Reshaping a nanobody against general stress protein 26

The starting design is a 117-residue nanobody that rests all three of its CDR loops on its target, general stress protein 26 from Alphaproteobacteria. Every structure and binding outcome here is a computer prediction, not a measurement.

Target sequence: MTKDHHDDTDMTPAEVQDRIWELAKKIDICMFTTWDGERQRSRPLSARVHRDQHAIYFLVDIEGHKNGEIERYPFVSLAWVDSGGHKYAVISGKAKLSNDRGKITELWSDWDKAWWEDANDPDIRLITVTPEDGELWDSPNRAVSLAKMAFAAVTGATPDMGDNAKVDL

Starting nanobody: EVQLVESGGGLVQPGGSLRLSCAASGGTVSTFPIGWFRQAPGKEREFVAAISQILGKTAYADSVKGRFTISADNSKNTAYLQMNSLKPEDTAVYYCAKYSGSDYGDWGQGTLVTVSS

A model of the two together, with the target as the first chain:
């Protein structure tokens, strides 16, 4: 039979990282998964993807149940799905909840008037997710690729692509 | 890239009704928030209404609540703005747009609505 994916001819780690960031930004809304101490919980959230800051931001309401979950269990999973194109991306990272008014004001846009009157609404909170790992599925009829993202874009380090167990199976 | 095409604008008398359409291609309307904005001559663009099917939310500017209804028809890949009880101050070019959390989304070319006696 075929032994094709040992060739590693499709994408470099940097190209996979580029595709993950591109897909996350294009799709926007992700499934945001947290641990509540007992079970995983997921909900859709609008993601503000800022690759240049190595961050993904969410403006959320102060009373959201996930806020307490993140403070205790900060590792989260973000999943973007383009079912029409059979493309999927997952970013795993560390979430931090804050009341950073400067950043909230910076991220504020006309769209947010649909949910809050203005950026000064005291119920707005910021979730900042710092990406650590990413995975990409980009075709229904090809082997999928796994890629790790560099944890710190500030260092300029090339993303480390770990052992690809899916390629070997 | 999502492409958006507005239609349904025109001249209508005060108290009348009009339905705007926003047909999408290159993307699926059920998977991203869509909004309507308007811009009257000499004024800044203002938010009118938005729908997110994934988030299960709709929202309206105070100036149009109770008069305008946003909806979507997934089988036609189209969002709609039903405008009732129109007033002269509703006169504007209406744009639909795809929401993007990090910057402005994709915009249509606009459709003119004139409410005049």
């Amino acid at each position: 039979m075929t032994k094709d994916h040992h060739d590693d001819t499709d994408m470099t780690p940097a190209e996979v990282q580029d595709r993950i960031w591109e897909l996350a930004k294009k799709i926007d809304i992700c499934m945001f998964t947290t641990w509540d101490g007992e079970r995983q919980r997921s909900r859709p959230l609008s993601a503000r993807v800022h690759r240049d800051q190595h961050a993904i931001y969410f403006l959320v309401d102060i009373e959201g149940h996930k806020n307490g979950e993140i403070e205790r269990y900060p590792f989260v999973s973000l999943a973007w799905v383009d079912s029409g194109g059979h493309k999927y991306a997952v970013i795993s990272g560390k979430a931090k909840l804050s009341n950073d008014r400067g950043k909230i004001t910076e991220l504020w846009s006309d769209w947010d008037k649909a949910w809050w009157e203005d950026a000064n609404d005291p119920d707005i909170r910021l979730i900042t997710v710092t990406p650590e790992d990413g995975e990409l599925w980009d075709s229904p009829n090809r082997a999928v690729s796994l890629a790790k993202m560099a944890f710190a874009a500030v260092t300029g380090a090339t993303p480390d692509m770990g052992d690809n167990a899916k390629v070997d199976l | 890239e999502v492409q958006l095409v507005e239609s349904g604008g025109g001249l209508v008398q005060p108290g009348g009704s009009l339905r705007l359409s926003c047909a999408a291609s290159g993307g699926t309307v059920s998977t991203f928030p869509i909004g309507w904005f308007r811009q009257a001559p000499g004024k800044e663009r203002e938010f009118v209404a938005a729908i997110s099917q994934i988030l299960g939310k709709t929202a309206y500017a105070d100036s149009v609540k109770g008069r305008f209804t946003i909806s979507a028809d997934n089988s036609k890949n189209t969002a709609y703005l039903q405008m009732n009880s129109l007033k002269p101050e509703d006169t504007a070019v209406y744009y639909c747009a795809k929401y993007s959390g990090s910057d402005y989304g994709d915009w249509g070319q606009g459709t003119l609505v004139t409410v005049s006696s």

Residues are numbered sequentially along each chain, without an antibody scheme. In CDR1, P33 lies against target I29 and W111. In CDR2, I54 and L55 cover target I29 and P44, while A50, K57 and A59 meet target W111, W115 and A114, respectively. In CDR3, Y99 touches target D28 and W111, K98 hydrogen-bonds to the backbone of target K26, and the G101 backbone bonds to target D28. Each trial mutates the parent sequence, meaning the best nanobody so far.

What does S100N do in CDR3? It is predicted to destabilize the complex. The serine only grazes target D28, and the asparagine variant cannot be placed reliably, so the cause is unclear.

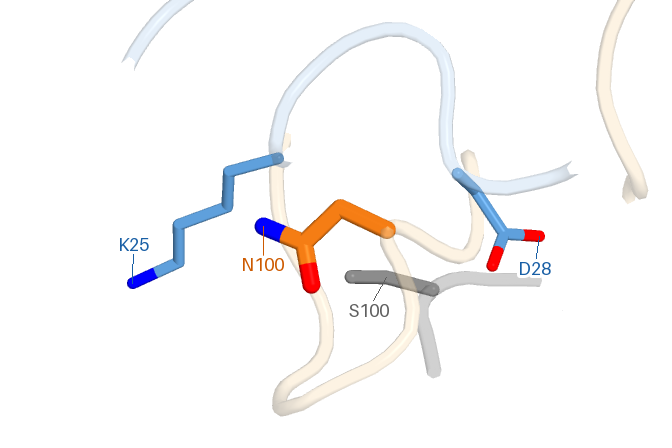
S100N near target K25 and D28, with the old side chain gray, the new one orange and target residues blue. Here and below, any dashes link polar atoms that lie close in one sampled model; the text counts only contacts that most of the models share.

Does D103E, a longer acid in CDR3, make a difference? The modelled interface is essentially unchanged, and the parent sequence stays. Neither side chain keeps a contact with the target.

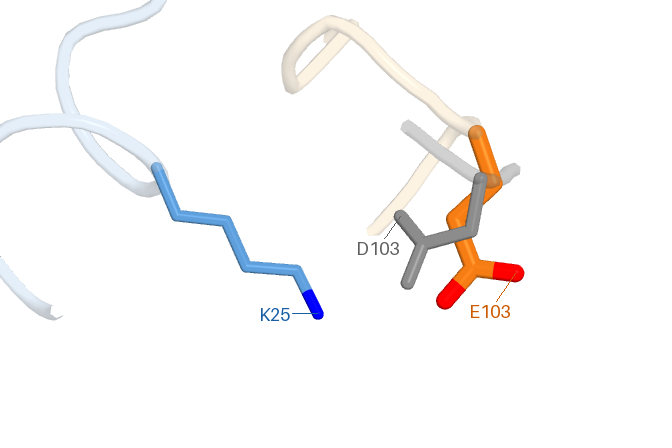
D103E with target K25.

How does L55F fare in CDR2? The modelled interface improves, and F55 joins the parent sequence. Leucine touches target I29 and P44, whereas phenylalanine touches P44 and W115. The larger ring probably reaches further across this hydrophobic patch.

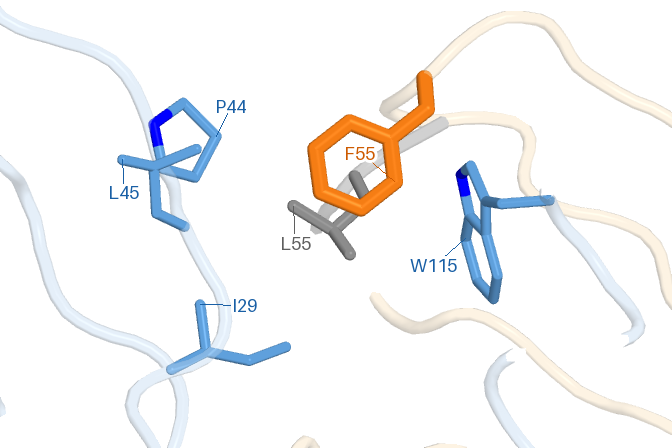
L55F among target I29, P44, L45 and W115.

What about adding acids with K57E/S102D? The pair is predicted to destabilize the complex severely. In the parent sequence, K57 lies along target A114 and W115, while S102 in CDR3 has no lasting partner. The variant has no dependable pose to show what changes.

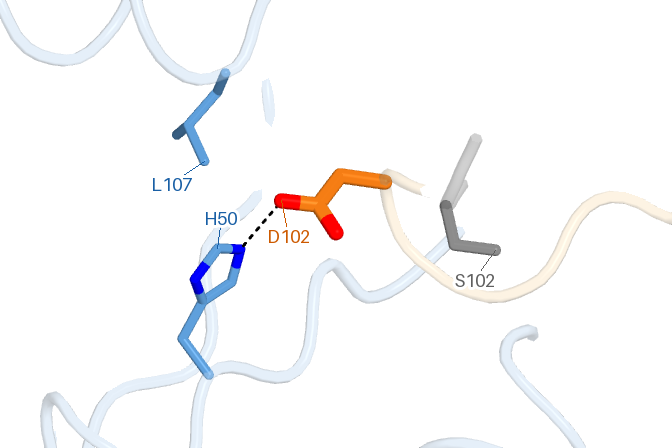
S102D with target H50 and L107.

What happens with the more hydrophobic set K57I/K98L/S100V/G101Y? The modelled interface deteriorates sharply, and the binding position becomes uncertain. Both lysines lose their charge, and a bulky ring replaces a glycine that skims target D28, S46, A47 and R48. Crowding is plausible, though no mutation is tested separately.

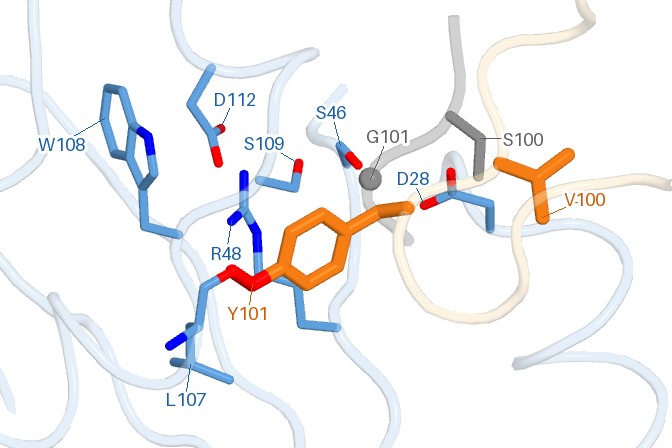
G101Y and S100V with target residues including D28, S46, R48 and S109.

How does K57R/S100G compare? It is predicted to destabilize the complex. Arginine keeps the charge that lysine holds beside target A114 and W115, and glycine removes a side chain near target D28. Without a trustworthy pose, altered shape and a looser loop are only guesses.

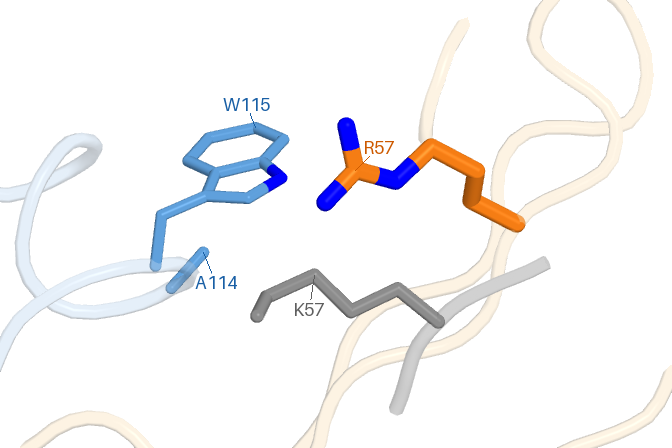
K57R with target A114 and W115.

What comes of enlarging two side chains with I54F/S102R? The modelled interface deteriorates. I54 only brushes target P44, while F54 settles against I29 and P44, and position 102 still has no steady partner. The contacts do not explain the decline.

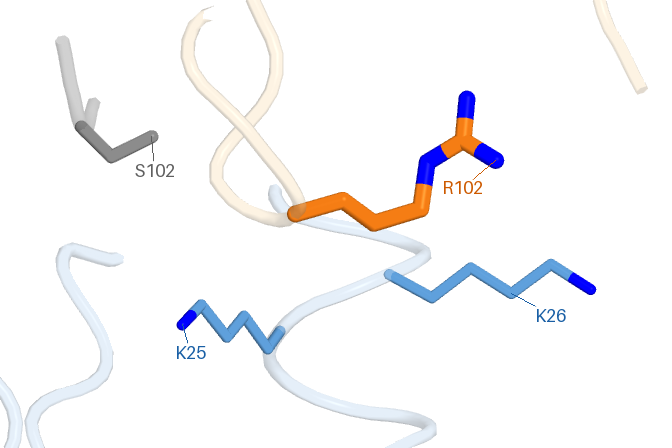
S102R with target K25 and K26, the old binder overlaid on the new pose.

Where does F55L/K57R/Y99F/D103S lead? To predicted destabilization, with no reliable placement. The set undoes the helpful F55 and alters residues lying on target W111, A114 and W115. The reversion probably contributes, but its share is unknown.

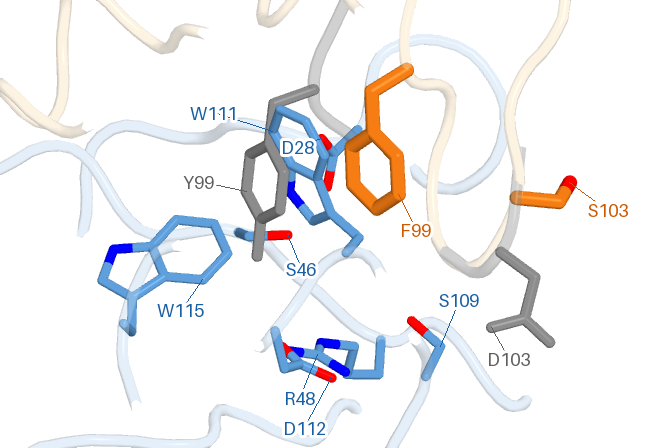
Y99F and D103S with target residues including D28, R48, S109 and W111.

And Y99F/D103E, both in CDR3? The modelled interface holds about level, so neither is kept. Position 99 meets target W111 with or without its hydroxyl, and E103 gains a salt bridge to target K25. Binder S52 replaces F37 against target W111 and binder S102 reaches target R48, with no clear net benefit.

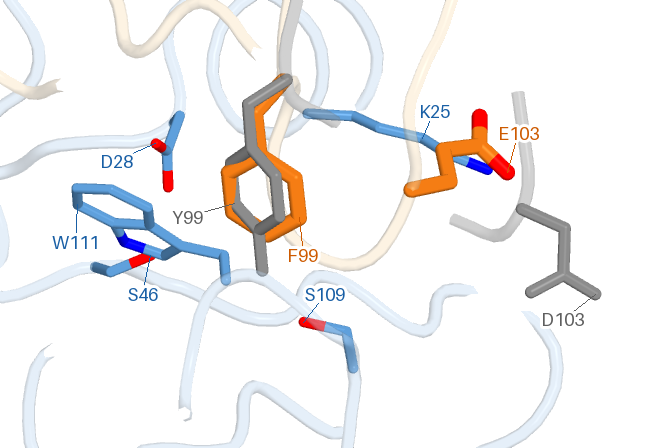
Y99F and D103E with target K25, D28, S46, S109 and W111, the old binder overlaid on the new pose.

What is the effect of P33I/S102D? The pair is predicted to stabilize the complex greatly and enters the parent sequence. P33 touches only target I29 by this stage, whereas I33 spans I29 and W111. Binder S52, K57 and A59 also close on W111 as F37 leaves it. Previously unengaged, position 102 now makes light contact with target K25. Better enclosure of the tryptophan is a plausible reason, although neither mutation is isolated.

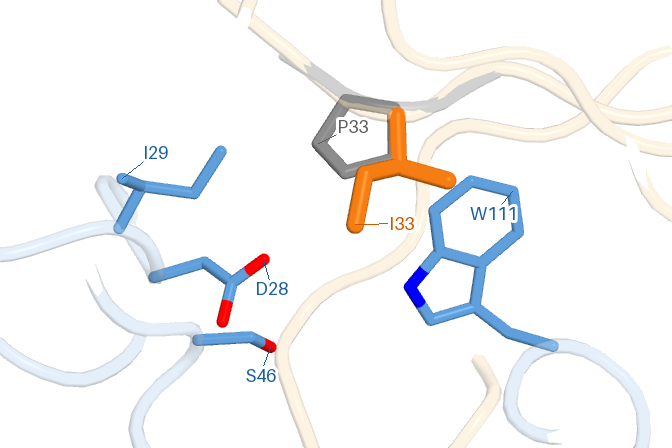
P33I with target D28, I29, S46 and W111, the old binder overlaid on the new pose.

How does the nanobody respond to I54V/S100N? The modelled interface improves, and both mutations carry forward. The smaller valine still covers target I29 and P44. N100 rests on target K25 and makes a backbone hydrogen bond to it, where serine hardly touched. Nearby, binder Y99 gains contact with target S109, the G101 backbone with target R48, and D102 with target H50. S100N alone was unfavorable earlier, so its effect may depend on the surrounding sequence.

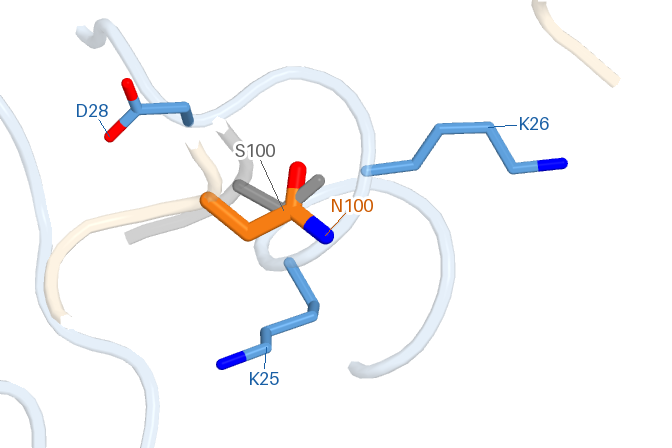
S100N with target K25, K26 and D28.

What does T28S/Y99R/N100H/Y104W bring? It is predicted to stabilize the complex and gives the new parent sequence. R99 keeps the tyrosine's hydrogen bond to target S109 but leaves W111 for the acidic D28, which may offset its closeness to the target's positive R48. H100 gives up the asparagine's backbone bond and lies across target K25 and K26. Binder position 28 stays unengaged, and 104 still only skims target W111.

Other contacts shift too, so credit cannot be assigned to one mutation. Binder D102 switches its salt bridge from target K25 to R48, the G101 backbone moves its bond from R48 to K25, and framework D62 pairs with target K113. Binder K57 leaves target W111.

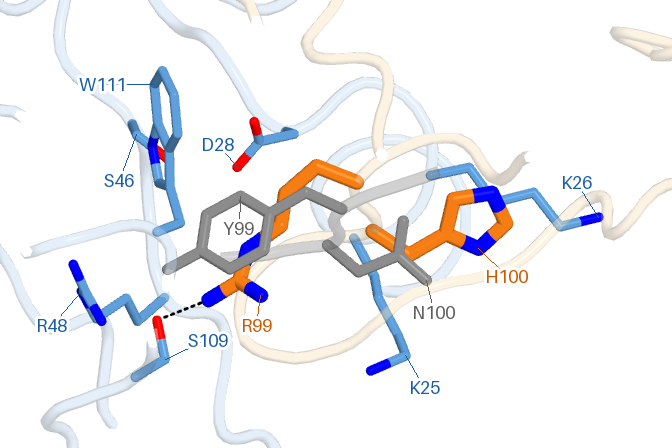
Y99R and N100H with target residues including K25, K26, D28, R48 and S109.

How does K57F/D103Q play out? The modelled interface deteriorates badly. F57 adds contact with target W111 and Q103 hydrogen-bonds to target K25, but the lysine's bond to the target A114 backbone disappears, as does binder A59's contact with target K113. A phenyl ring cannot donate that bond, which may matter more than the extra packing.

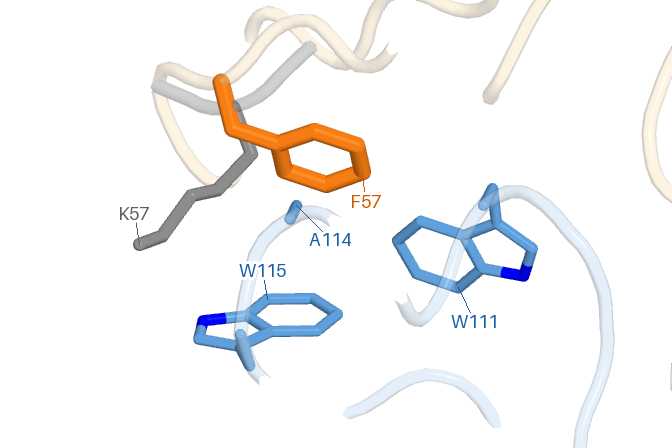
K57F with target W111, A114 and W115.

What if K57L/D102Y removes two charges? This trial is predicted to destabilize the complex. Leucine stays against target A114 and W115 without the backbone bond. Tyrosine spreads over target K25, R48, V49 and H50 but forfeits the aspartate's salt bridge to R48 and hydrogen bond to H50. A new bridge from binder D103 to target K25 apparently does not compensate.

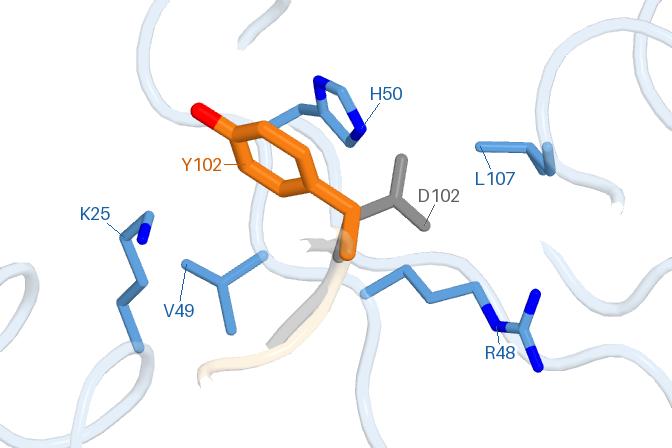
D102Y with target K25, R48, V49, H50 and L107.

Does H100Q shift the balance? Predicted stability stays about the same, and the parent sequence keeps histidine. Glutamine retains target K26 but loses K25, while binder D106 gains a salt bridge to K26, perhaps an even trade.

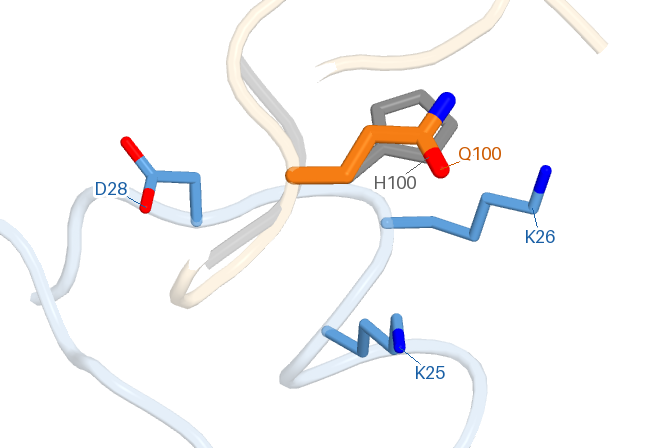
H100Q with target K25, K26 and D28.

What does trimming CDR2 with I51V do? It leaves the modelled interface much as it was and is not adopted. Both residues make only glancing contact with target W111, so the missing carbon probably matters little.

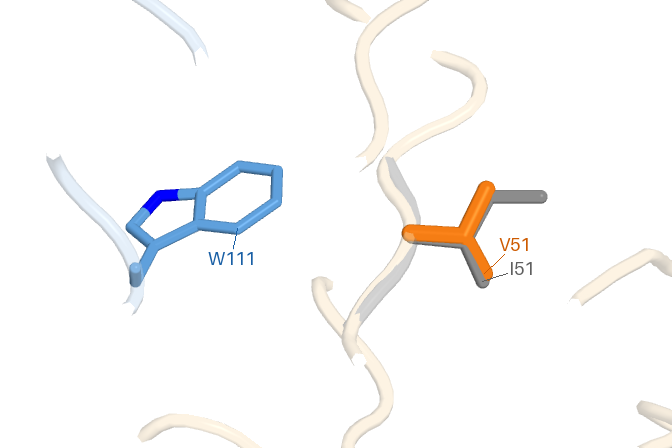
I51V with target W111.

How does I33P/F55L/K57R/D102S turn out? The modelled interface deteriorates. P33 and R57 keep their predecessors' partners, and binder R99 gains target W111. However, L55 loses target L45 and S46, and S102 keeps the bond to target H50 but loses the R48 salt bridge. Those losses are the likeliest explanation.

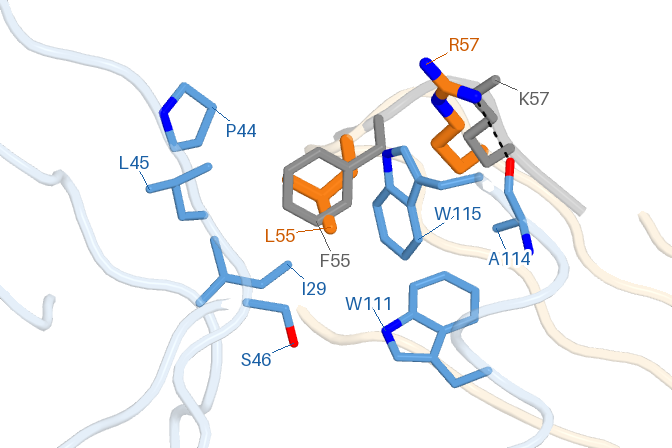
F55L and K57R with target residues including P44, L45, S46, A114 and W115.

The best design overall is the one from the twelfth trial, carrying T28S/P33I/I54V/L55F/Y99R/S100H/S102D/Y104W. Its interface is confidently modelled, and its complex is predicted to be far more stable than the starting one.

Final nanobody: EVQLVESGGGLVQPGGSLRLSCAASGGSVSTFIIGWFRQAPGKEREFVAAISQVFGKTAYADSVKGRFTISADNSKNTAYLQMNSLKPEDTAVYYCAKRHGDDWGDWGQGTLVTVSS

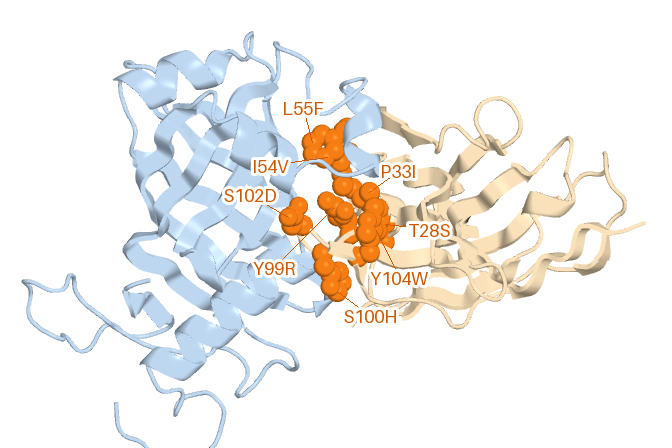
The whole final complex, with the target pale blue, the binder pale orange and side chains that differ from the start as orange spheres.

Against this target, the predictions favor hydrophobic cover for its I29, P44, W111 and W115. Phenylalanine at binder position 55 has the most direct support. Isoleucine at 33 and valine at 54 arrive with other mutations, and the small A50, S52 and A59 complete the surroundings of target W111.

Along the target's polar stretch, the predictions favor matched charges and hydrogen bonds from CDR3: aspartate at 102 for target R48 and H50, lysine at 98 for the K26 backbone, arginine at 99 for D28 and S109, and histidine or glutamine at 100 beside K26. Glycine at 101 likely lets the backbone approach target K25 and D28.

They also favor keeping lysine at binder position 57, bonded to the target A114 backbone. Every trial replacing it fares worse, even with arginine, although none changes it alone. The main thing to avoid appears to be trading such polar contacts for bulk, since a side chain can touch more of the target while the modelled interface deteriorates.